Side-chain swaps in a minibinder against a YbaK domain protein

The target was the YbaK/aminoacyl-tRNA synthetase-associated domain-containing protein from the Patescibacteria group.

Target sequence: MPIPKSLLSFLDKRKIKYETLKHRIVYTAYDKAATLGLKPQQVAKTIIVNLDKKDHVLGLIPANKNLDKKKLMALINKQRQKAKLPNHKKIDFADEKWMKKTLKGIKLGATPAFGILYKLPTFIDSALANQPKIIINAGDYQNSFKIAPSSLFKLDKNAIKGSFSQAKK

Starting binder sequence: GMETAANVLRIPQLKSHNRDMAKHFLSSNPGDPAIFQRKKNSVLEILEDGKHFDPDEEEYEEAIEQVEKMDQEEFIELMRRV

Computed backbone of the complex, before any changes:
């Protein structure tokens, strides 16, 4: 299954340097790291959350960590305060119906890190952003991009780096 | 029992993803011990990620315990239920 042409065009039109990686079908970021022979901290998990059942954001964290909902909410509300908007109070995973409507041509669980392409504010965890290169989803279960984290900020000037992951227990 | 694990794996955010995974496993020699172990580990990772996000953490803990104890035949049956 090829990488969606819209993803390739998005990167190529913006002169982003990237590699495509084809691998066996994997359904988790940790299994992807194992399959590629890479450290889990280099492999990204893409998480989409809804806020107060209303706004959605994209968060990117390393495979060896879990989302810290409280820290992510704090970062989101910090940005909202700068825009003179009220704080959000509840954070949940985005539901499947919304994701299917928004992420056309993308397998659920294989969302790339390009929130701007879907009009989503994007937050990138510092542990991932500080890697020299990272592996991100490419729209399906057998393709990935290898890209510098700096390229994500070049693609999206509004992307926010912050600390919103926690160790797995 | 496996009902808790099946219910959790069918939650709305992950249902299509987990169904695709289950279908792929069932069509790709599920009797192979290495394939079984890799998919079991992937299911455990999915459950662990969900546990730290969902307010019903105890349901996820029960699901994880169920999956950890499964042999190959029980895991195949779980994948059929997803």
């Amino acid at each position: 299954m090829p990488i969606p042409k819209s993803l390739l065009s998005f990167l190529d039109k913006r002169k982003i340097k990237y590699e495509t990686l084809k691998h066996r079908i994997v359904y988790t970021a940790y299994d992807k790291a194992a399959t590629l022979g890479l450290k889990p901290q280099q492999v990204a998990k893409t998480i989409i959350v809804n806020l107060d059942k209303k706004d959605h954001v994209l968060g990117l964290i390393p495979a060896n960590k879990n989302l810290d909902k409280k820290k992510l909410m704090a970062l989101i509300n910090k940005q909202r305060q700068k825009a003179k908007l009220p704080n959000h109070k509840k954070i949940d995973f985005a539901d499947e119906k919304w994701m299917k409507k928004t992420l056309k041509g993308i397998k659920l669980g294989a969302t790339p890190a390009f929130g701007i392409l879907y009009k989503l504010p994007t937050f990138i965890d510092s542990a991932l952003a500080n890697q020299p290169k990272i592996i991100i989803n490419a729209g399906d279960y057998q393709n990935s991009f290898k890209i510098a984290p700096s390229s994500l900020f070049k693609l999206d000037k509004n992307a926010i780096k912050g600390s919103f992951s926690q160790a797995k227990k | 029992g496996m009902e808790t694990a099946a219910n959790v794996l069918r939650i709305p955010q992950l249902k299509s993803h987990n169904r695709d995974m289950a279908k792929h496993f069932l069509s790709s020699n599920p009797g192979d011990p290495a394939i079984f172990q890799r998919k079991k580990n992937s299911v455990l990772e999915i459950l662990e990620d969900g546990k730290h996000f969902d307010p019903d953490e105890e349901e996820y803990e029960e699901a994880i315990e169920q999956v950890e104890k499964m042999d190959q035949e029980e895991f195949i049956e779980l994948m059929r239920r997803v």

The structures and binding effects described here, however plausible, were computed and not measured.

In the first trial, with K15M+E48Q introduced, the predicted affinity of the binder for the target fell steeply. Binder K15, on helix 2, had only grazed target E96, and binder E48, on helix 3, had only grazed target K169. The variant could not be placed reliably on the target. Each swap removed a charge opposite to its neighbour's, which may have mattered, but such faint contacts hardly explained so large a loss. The starting design remained the parent, the best design so far and the basis for the next trial.

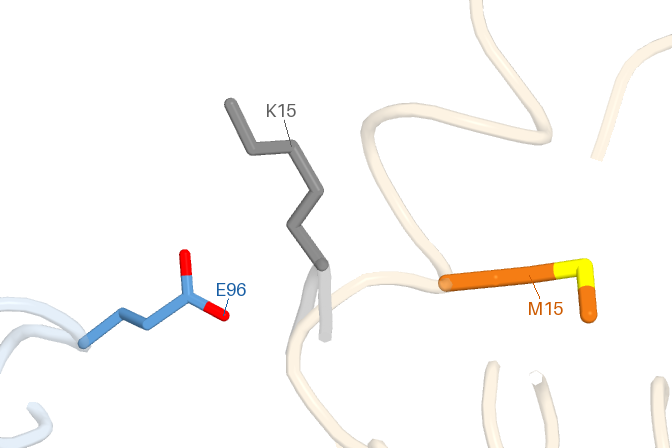
K15M near target E96, with the variant laid onto the parent's pose, the old side chain gray, the new one orange and the target residue blue. Only one of the repeated predictions is pictured each time, with dashes for its possible hydrogen bonds; the text follows the consensus of the predictions, so the two can differ.

After K39Y, the binder was predicted to bind much more tightly. The lysine on helix 3 had scarcely reached target Y27, whereas the tyrosine packed against it, probably because a ring offers another ring a broader surface than a flexible chain does. Binder R38 also gained a hydrogen bond to the backbone of target I25 and a salt bridge with target D31, and binder D49 paired with target K168. Binder S16 lost its hydrogen bond to target K100. This variant became the parent.

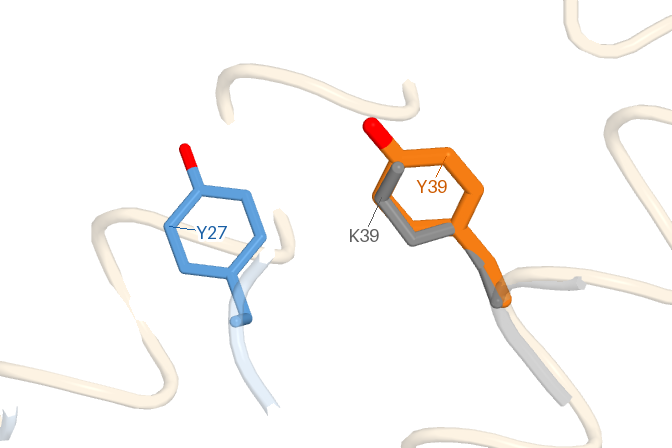
K39Y beside target Y27.

In the case of Q13Y+E48D, modelled binding improved. In the parent, loop residue Q13 had brushed target A94 and D95; the tyrosine lay against target F93, on a strand. Binder E48 had held no lasting contact, but the shorter aspartate formed a hydrogen bond to target N66 and a salt bridge with target K168, suggesting that the same charge was now better placed. Either swap could have supplied the gain, and both were carried forward.

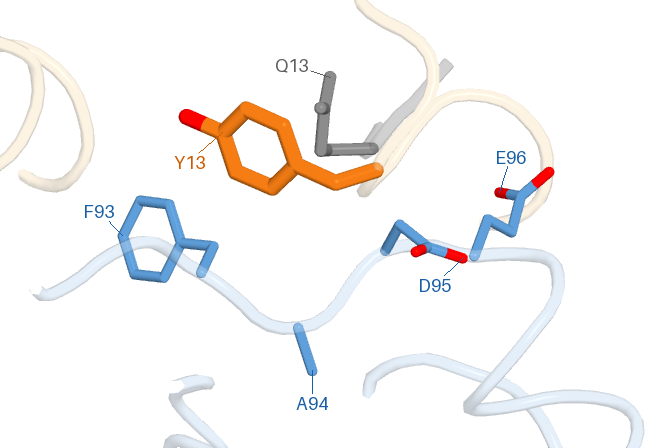
Q13Y with target F93, A94, D95 and E96.

With D48Q+F53K, the computed association with the target deteriorated sharply. The neutral glutamine kept neither the bond to target N66 nor the bridge to K168. Binder F53, on helix 3, had nestled among target V49, L67, K69, I91, D92 and F93, with a backbone hydrogen bond to K69; the lysine retained only F93. A charge probably suited this largely nonpolar patch poorly, though the costs of the swaps could not be separated. Neither was kept.

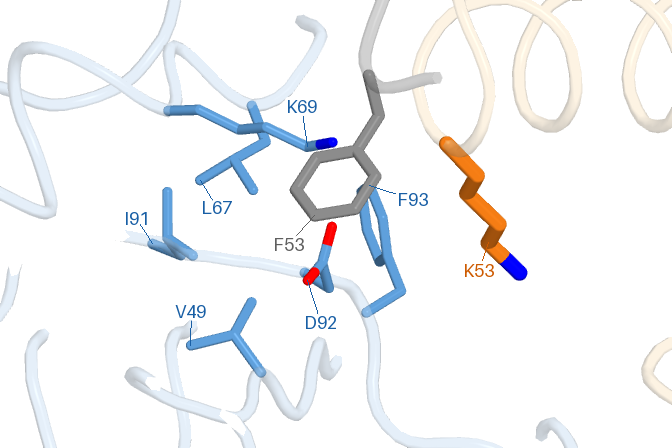
F53K with target V49, L67, K69, I91, D92 and F93.

E45L+D48S, when placed in the parent, shifted predicted binding very unfavorably. Binder E45, on helix 3, had packed against target T28 and Y30 while hydrogen bonding to T28 and the backbone of A29 and Y30. Carboxylates suit the exposed backbone amides at the start of a helix, and a leucine side chain cannot bond to them. Serine also removed the charge that had paired with target K168. No dependable bound arrangement emerged, and the parent stood.

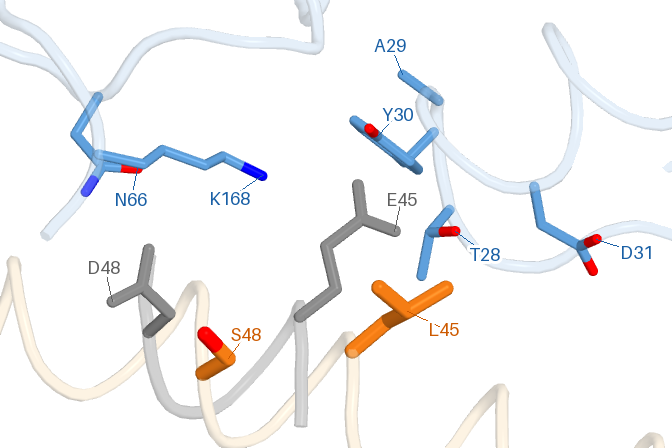
E45L+D48S with target T28, A29, Y30, D31, N66 and K168.

Once P12Q+R38Q was made, the modelled interaction was undermined. Binder P12, in a loop, had skimmed target E96, and its replacement found no steady partner. Binder Q38 hydrogen bonded to target R24 and D31 and removed the like-charge pairing with R24, but gave up the arginine's salt bridge to D31 and its bond to the I25 backbone. That exchange may have been a net loss, and the bridge from binder D49 to target K168 disappeared too. The pair was dropped.

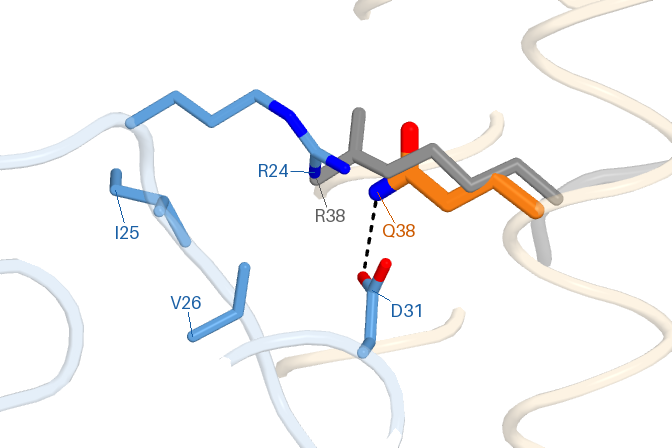
R38Q with target R24, I25, V26 and D31.

With P12G+F53I introduced, predicted affinity rose. The glycine only brushed target F93, while the isoleucine traded the phenylalanine's broad contacts for packing against target I47 and F93. Elsewhere, binder D20 gained a salt bridge with target K107, and binder H17 shifted from target L108 to G109, although binder E45 lost its bond to the target A29 backbone. A more flexible loop or a more compact nonpolar side chain may have let the binder settle differently. Both swaps entered the parent.

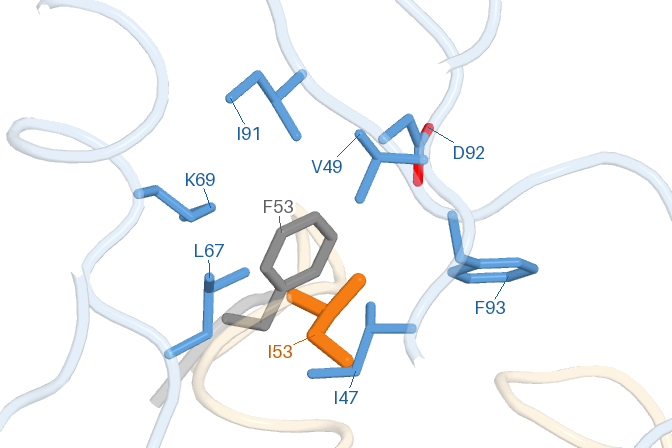
F53I with target I47, V49, L67, K69, I91, D92 and F93.

After K15R+I53W, the binder was expected to bind more loosely. The arginine reproduced the lysine's packing and backbone hydrogen bond with target E96. The tryptophan left target I47 and recovered the broad contacts once made by phenylalanine, while binder D54 and P55 lost their packing against target F93 and D92, respectively. A large ring may therefore have filled the patch at the expense of the adjoining binder loop, though an effect of the arginine could not be excluded. The parent was retained.

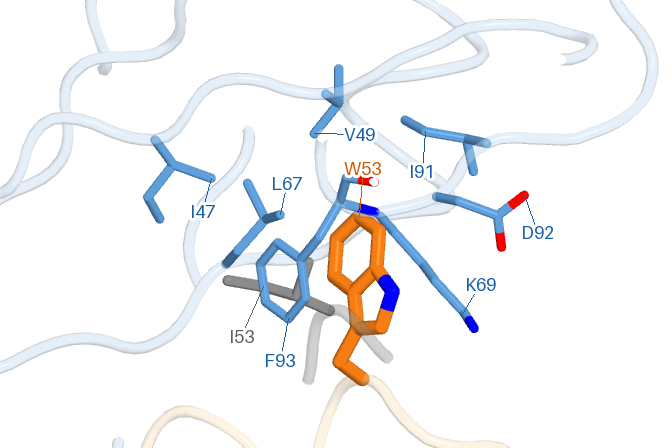
I53W with target I47, V49, L67, K69, I91, D92 and F93.

As for M21A, computed binding was essentially unaffected. Alanine on helix 2 still packed against target Y27, so the methionine's extra length appeared dispensable. Binder L14 picked up contacts with target M99 and L108, while binder E45 lost its bond to the target Y30 backbone. With no clear advantage to the swap, M21 stayed.

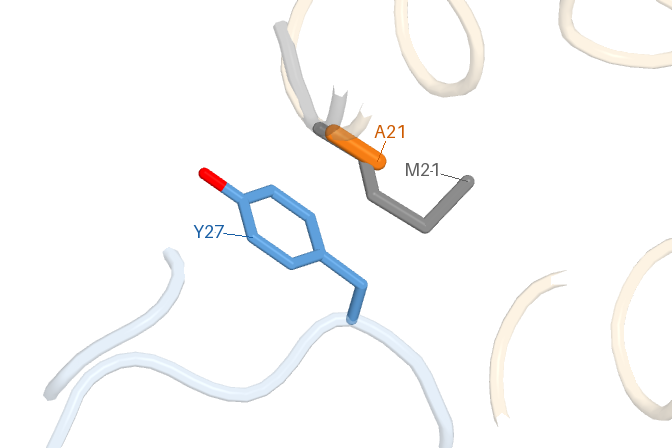
M21A beside target Y27.

With S42T+E45A, the predicted association deteriorated. Binder S42, on helix 3, had lightly touched target T28 and D31, and threonine formed a hydrogen bond to D31. Binder R38, however, lost its salt bridge to that same aspartate, possibly through competition. Alanine at binder position 45 merely grazed target T28, with none of the glutamate's hydrogen bonds. The new bond apparently did not repay these losses, and neither swap was kept.

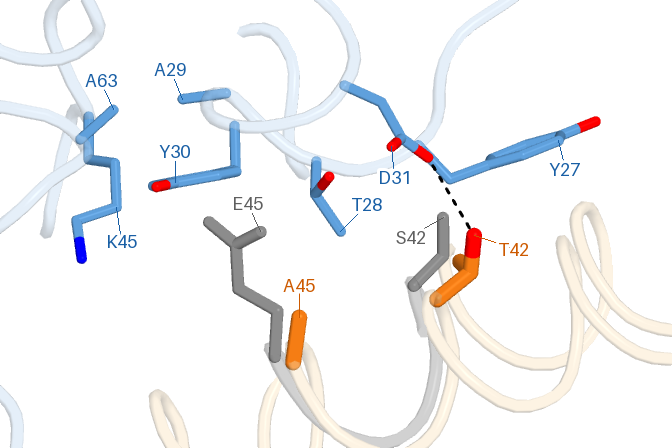
S42T+E45A with target Y27, T28, A29, Y30 and D31.

H17F+M21K, when placed in the parent, moved modelled binding far in the unfavorable direction. Binder H17, on helix 2, had hydrogen bonded to the backbone of target Y27 and packed against Y27, G109 and Y141. Phenylalanine kept a ring but lacked the nitrogen for that bond, while lysine put a charge where binder M21 had lain against target Y27. Either could have done the damage, but the variant gave no trustworthy pose to examine. The parent was unchanged.

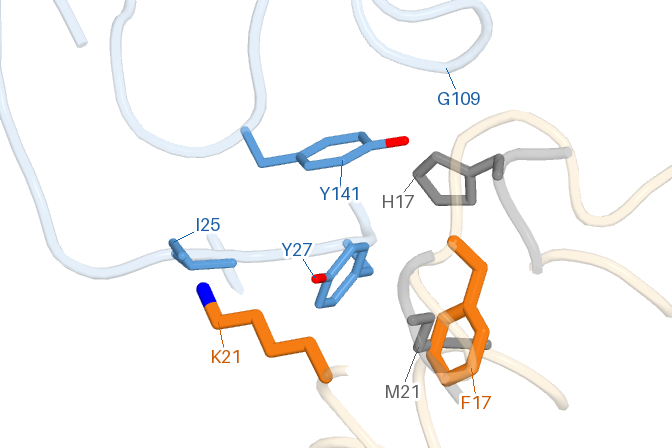
H17F+M21K with target I25, Y27, G109 and Y141, the variant laid onto the parent's pose.

Once D49P+I53V was made, the predicted interaction was severely weakened. Binder D49 had formed salt bridges with target K45 and K168, whereas proline only rested against target N66. Lacking a backbone amide hydrogen, it may also have distorted helix 3. The smaller valine lost the isoleucine's hold on target I47 and F93. Even binder D20, on helix 2, lost its bonds to target K107 and Y141, suggesting a wider shift. Both swaps were discarded.

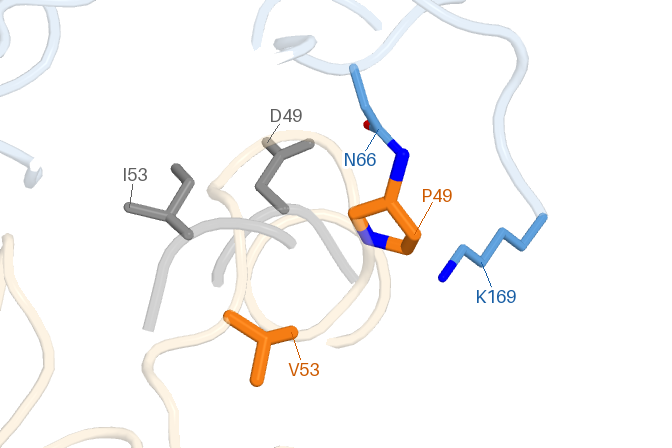
D49P+I53V with target N66 and K169, the parent laid onto the variant's pose.

With H17Y+H52Y introduced, computed affinity fell. Binder Y17 kept the histidine's contacts, including a bond to the target Y27 backbone, and added target L108. Nearby binder D20 gained a hydrogen bond to target Y27 but lost its bonds to K107 and Y141, perhaps displaced by the larger ring. On helix 3, binder Y52 packed against target N66 and Q166 without the histidine's hydrogen bond to N66. Added packing seemed a poor exchange for these polar contacts, and the parent kept its histidines.

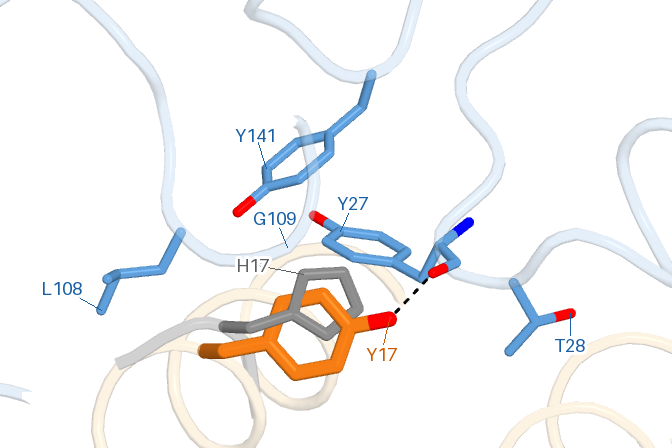
H17Y with target Y27, T28, L108, G109 and Y141.

After S42L+E45V, the binder was predicted to bind far more loosely. Valine could not supply the hydrogen bonds that binder E45 had made to target T28 and the Y30 backbone, and leucine brought nonpolar bulk to a position beside charged target D31. Both were plausible causes, but the variant's placement was too uncertain to distinguish them. It was set aside.

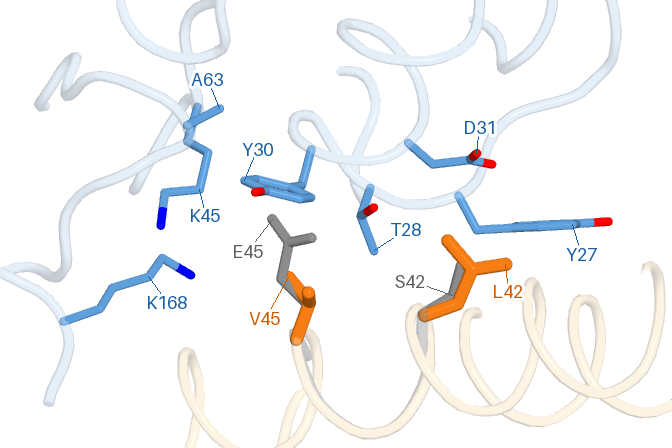
S42L+E45V with target Y27, T28, Y30, D31 and K45.

In the case of D49M, predicted binding suffered. Methionine packed against target K45 and I47 in place of the salt bridges to K45 and K168. Binder E45 paired with target K168 instead and lost its hydrogen bond to target T28, while binder D20 lost its bond to target Y141. As a lone swap, this suggested that the target's lysines were better met by a negative charge than by nonpolar surface. The parent kept D49.

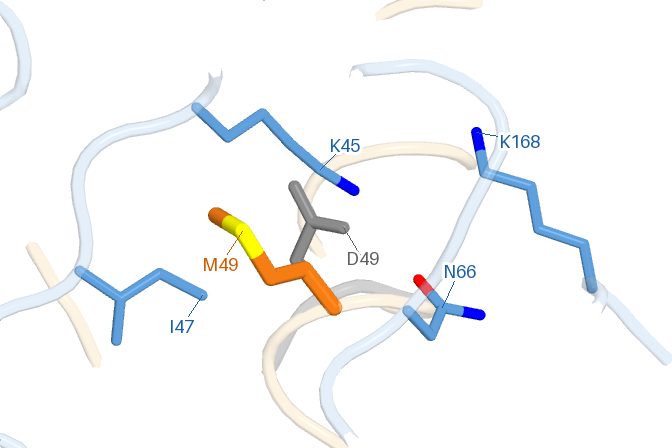
D49M with target K45, I47, N66 and K168.

With H17Y+H24I, the modelled association deteriorated greatly. Binder Y17 again kept the backbone bond and reached target L108, and binder D20 again lost its bonds to target K107 and Y141, this time along with its backbone hydrogen bond to Y27. Binder H24, on helix 2, had packed against target I25 and Y27, but isoleucine only skimmed Y27. The repeated disturbance of D20 pointed to the tyrosine, and lost packing at position 24 may have deepened the fall. The variant was not adopted.

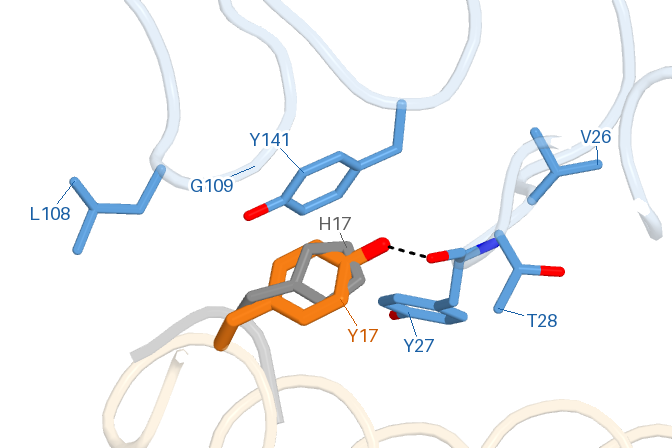
H17Y with target V26, Y27, T28, L108, G109 and Y141.

The best design overall came from the seventh trial and carried P12G+Q13Y+K39Y+E48D+F53I. It was predicted to bind far better than the starting design, with a confidently modelled interface.

Final binder sequence: GMETAANVLRIGYLKSHNRDMAKHFLSSNPGDPAIFQRYKNSVLEILDDGKHIDPDEEEYEEAIEQVEKMDQEEFIELMRRV

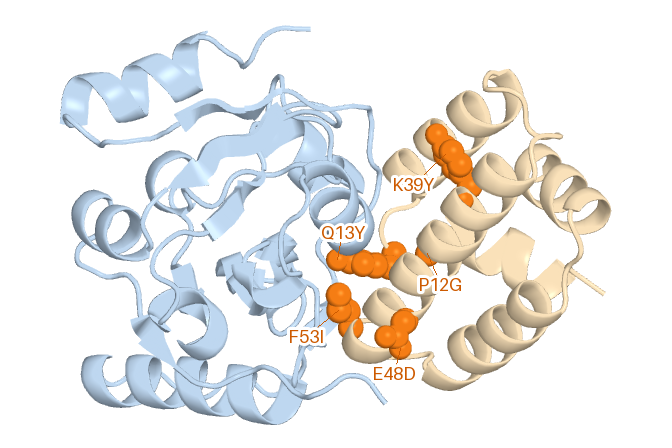
The whole final complex, with the target pale blue, the binder pale orange and the side chains that differ from the start as orange spheres.

Taken together, the predictions favored a binder that surrounded target Y27, with tyrosine at position 39 and histidines at 17 and 24, while position 21 accepted either methionine or alanine. They also favored matched polar groups: binder D20 toward target K107 and Y141, binder R38 toward target D31, binder E45 at target T28 and the adjoining backbone, and binder D48, D49 and H52 facing the target's K45, N66 and K168. Against target F93, they favored tyrosine at binder position 13 and isoleucine at 53, accompanied by glycine at 12. Only the preferences at 21, 39 and 49 rested on single swaps.

The predictions disfavored variants with a nonpolar residue at binder position 45, a neutral one at 38, 48 or 49, a larger ring at 17, or lysine, tryptophan or valine at 53. Extra packing was generally not favored when it came at the cost of the surrounding hydrogen bonds and salt bridges.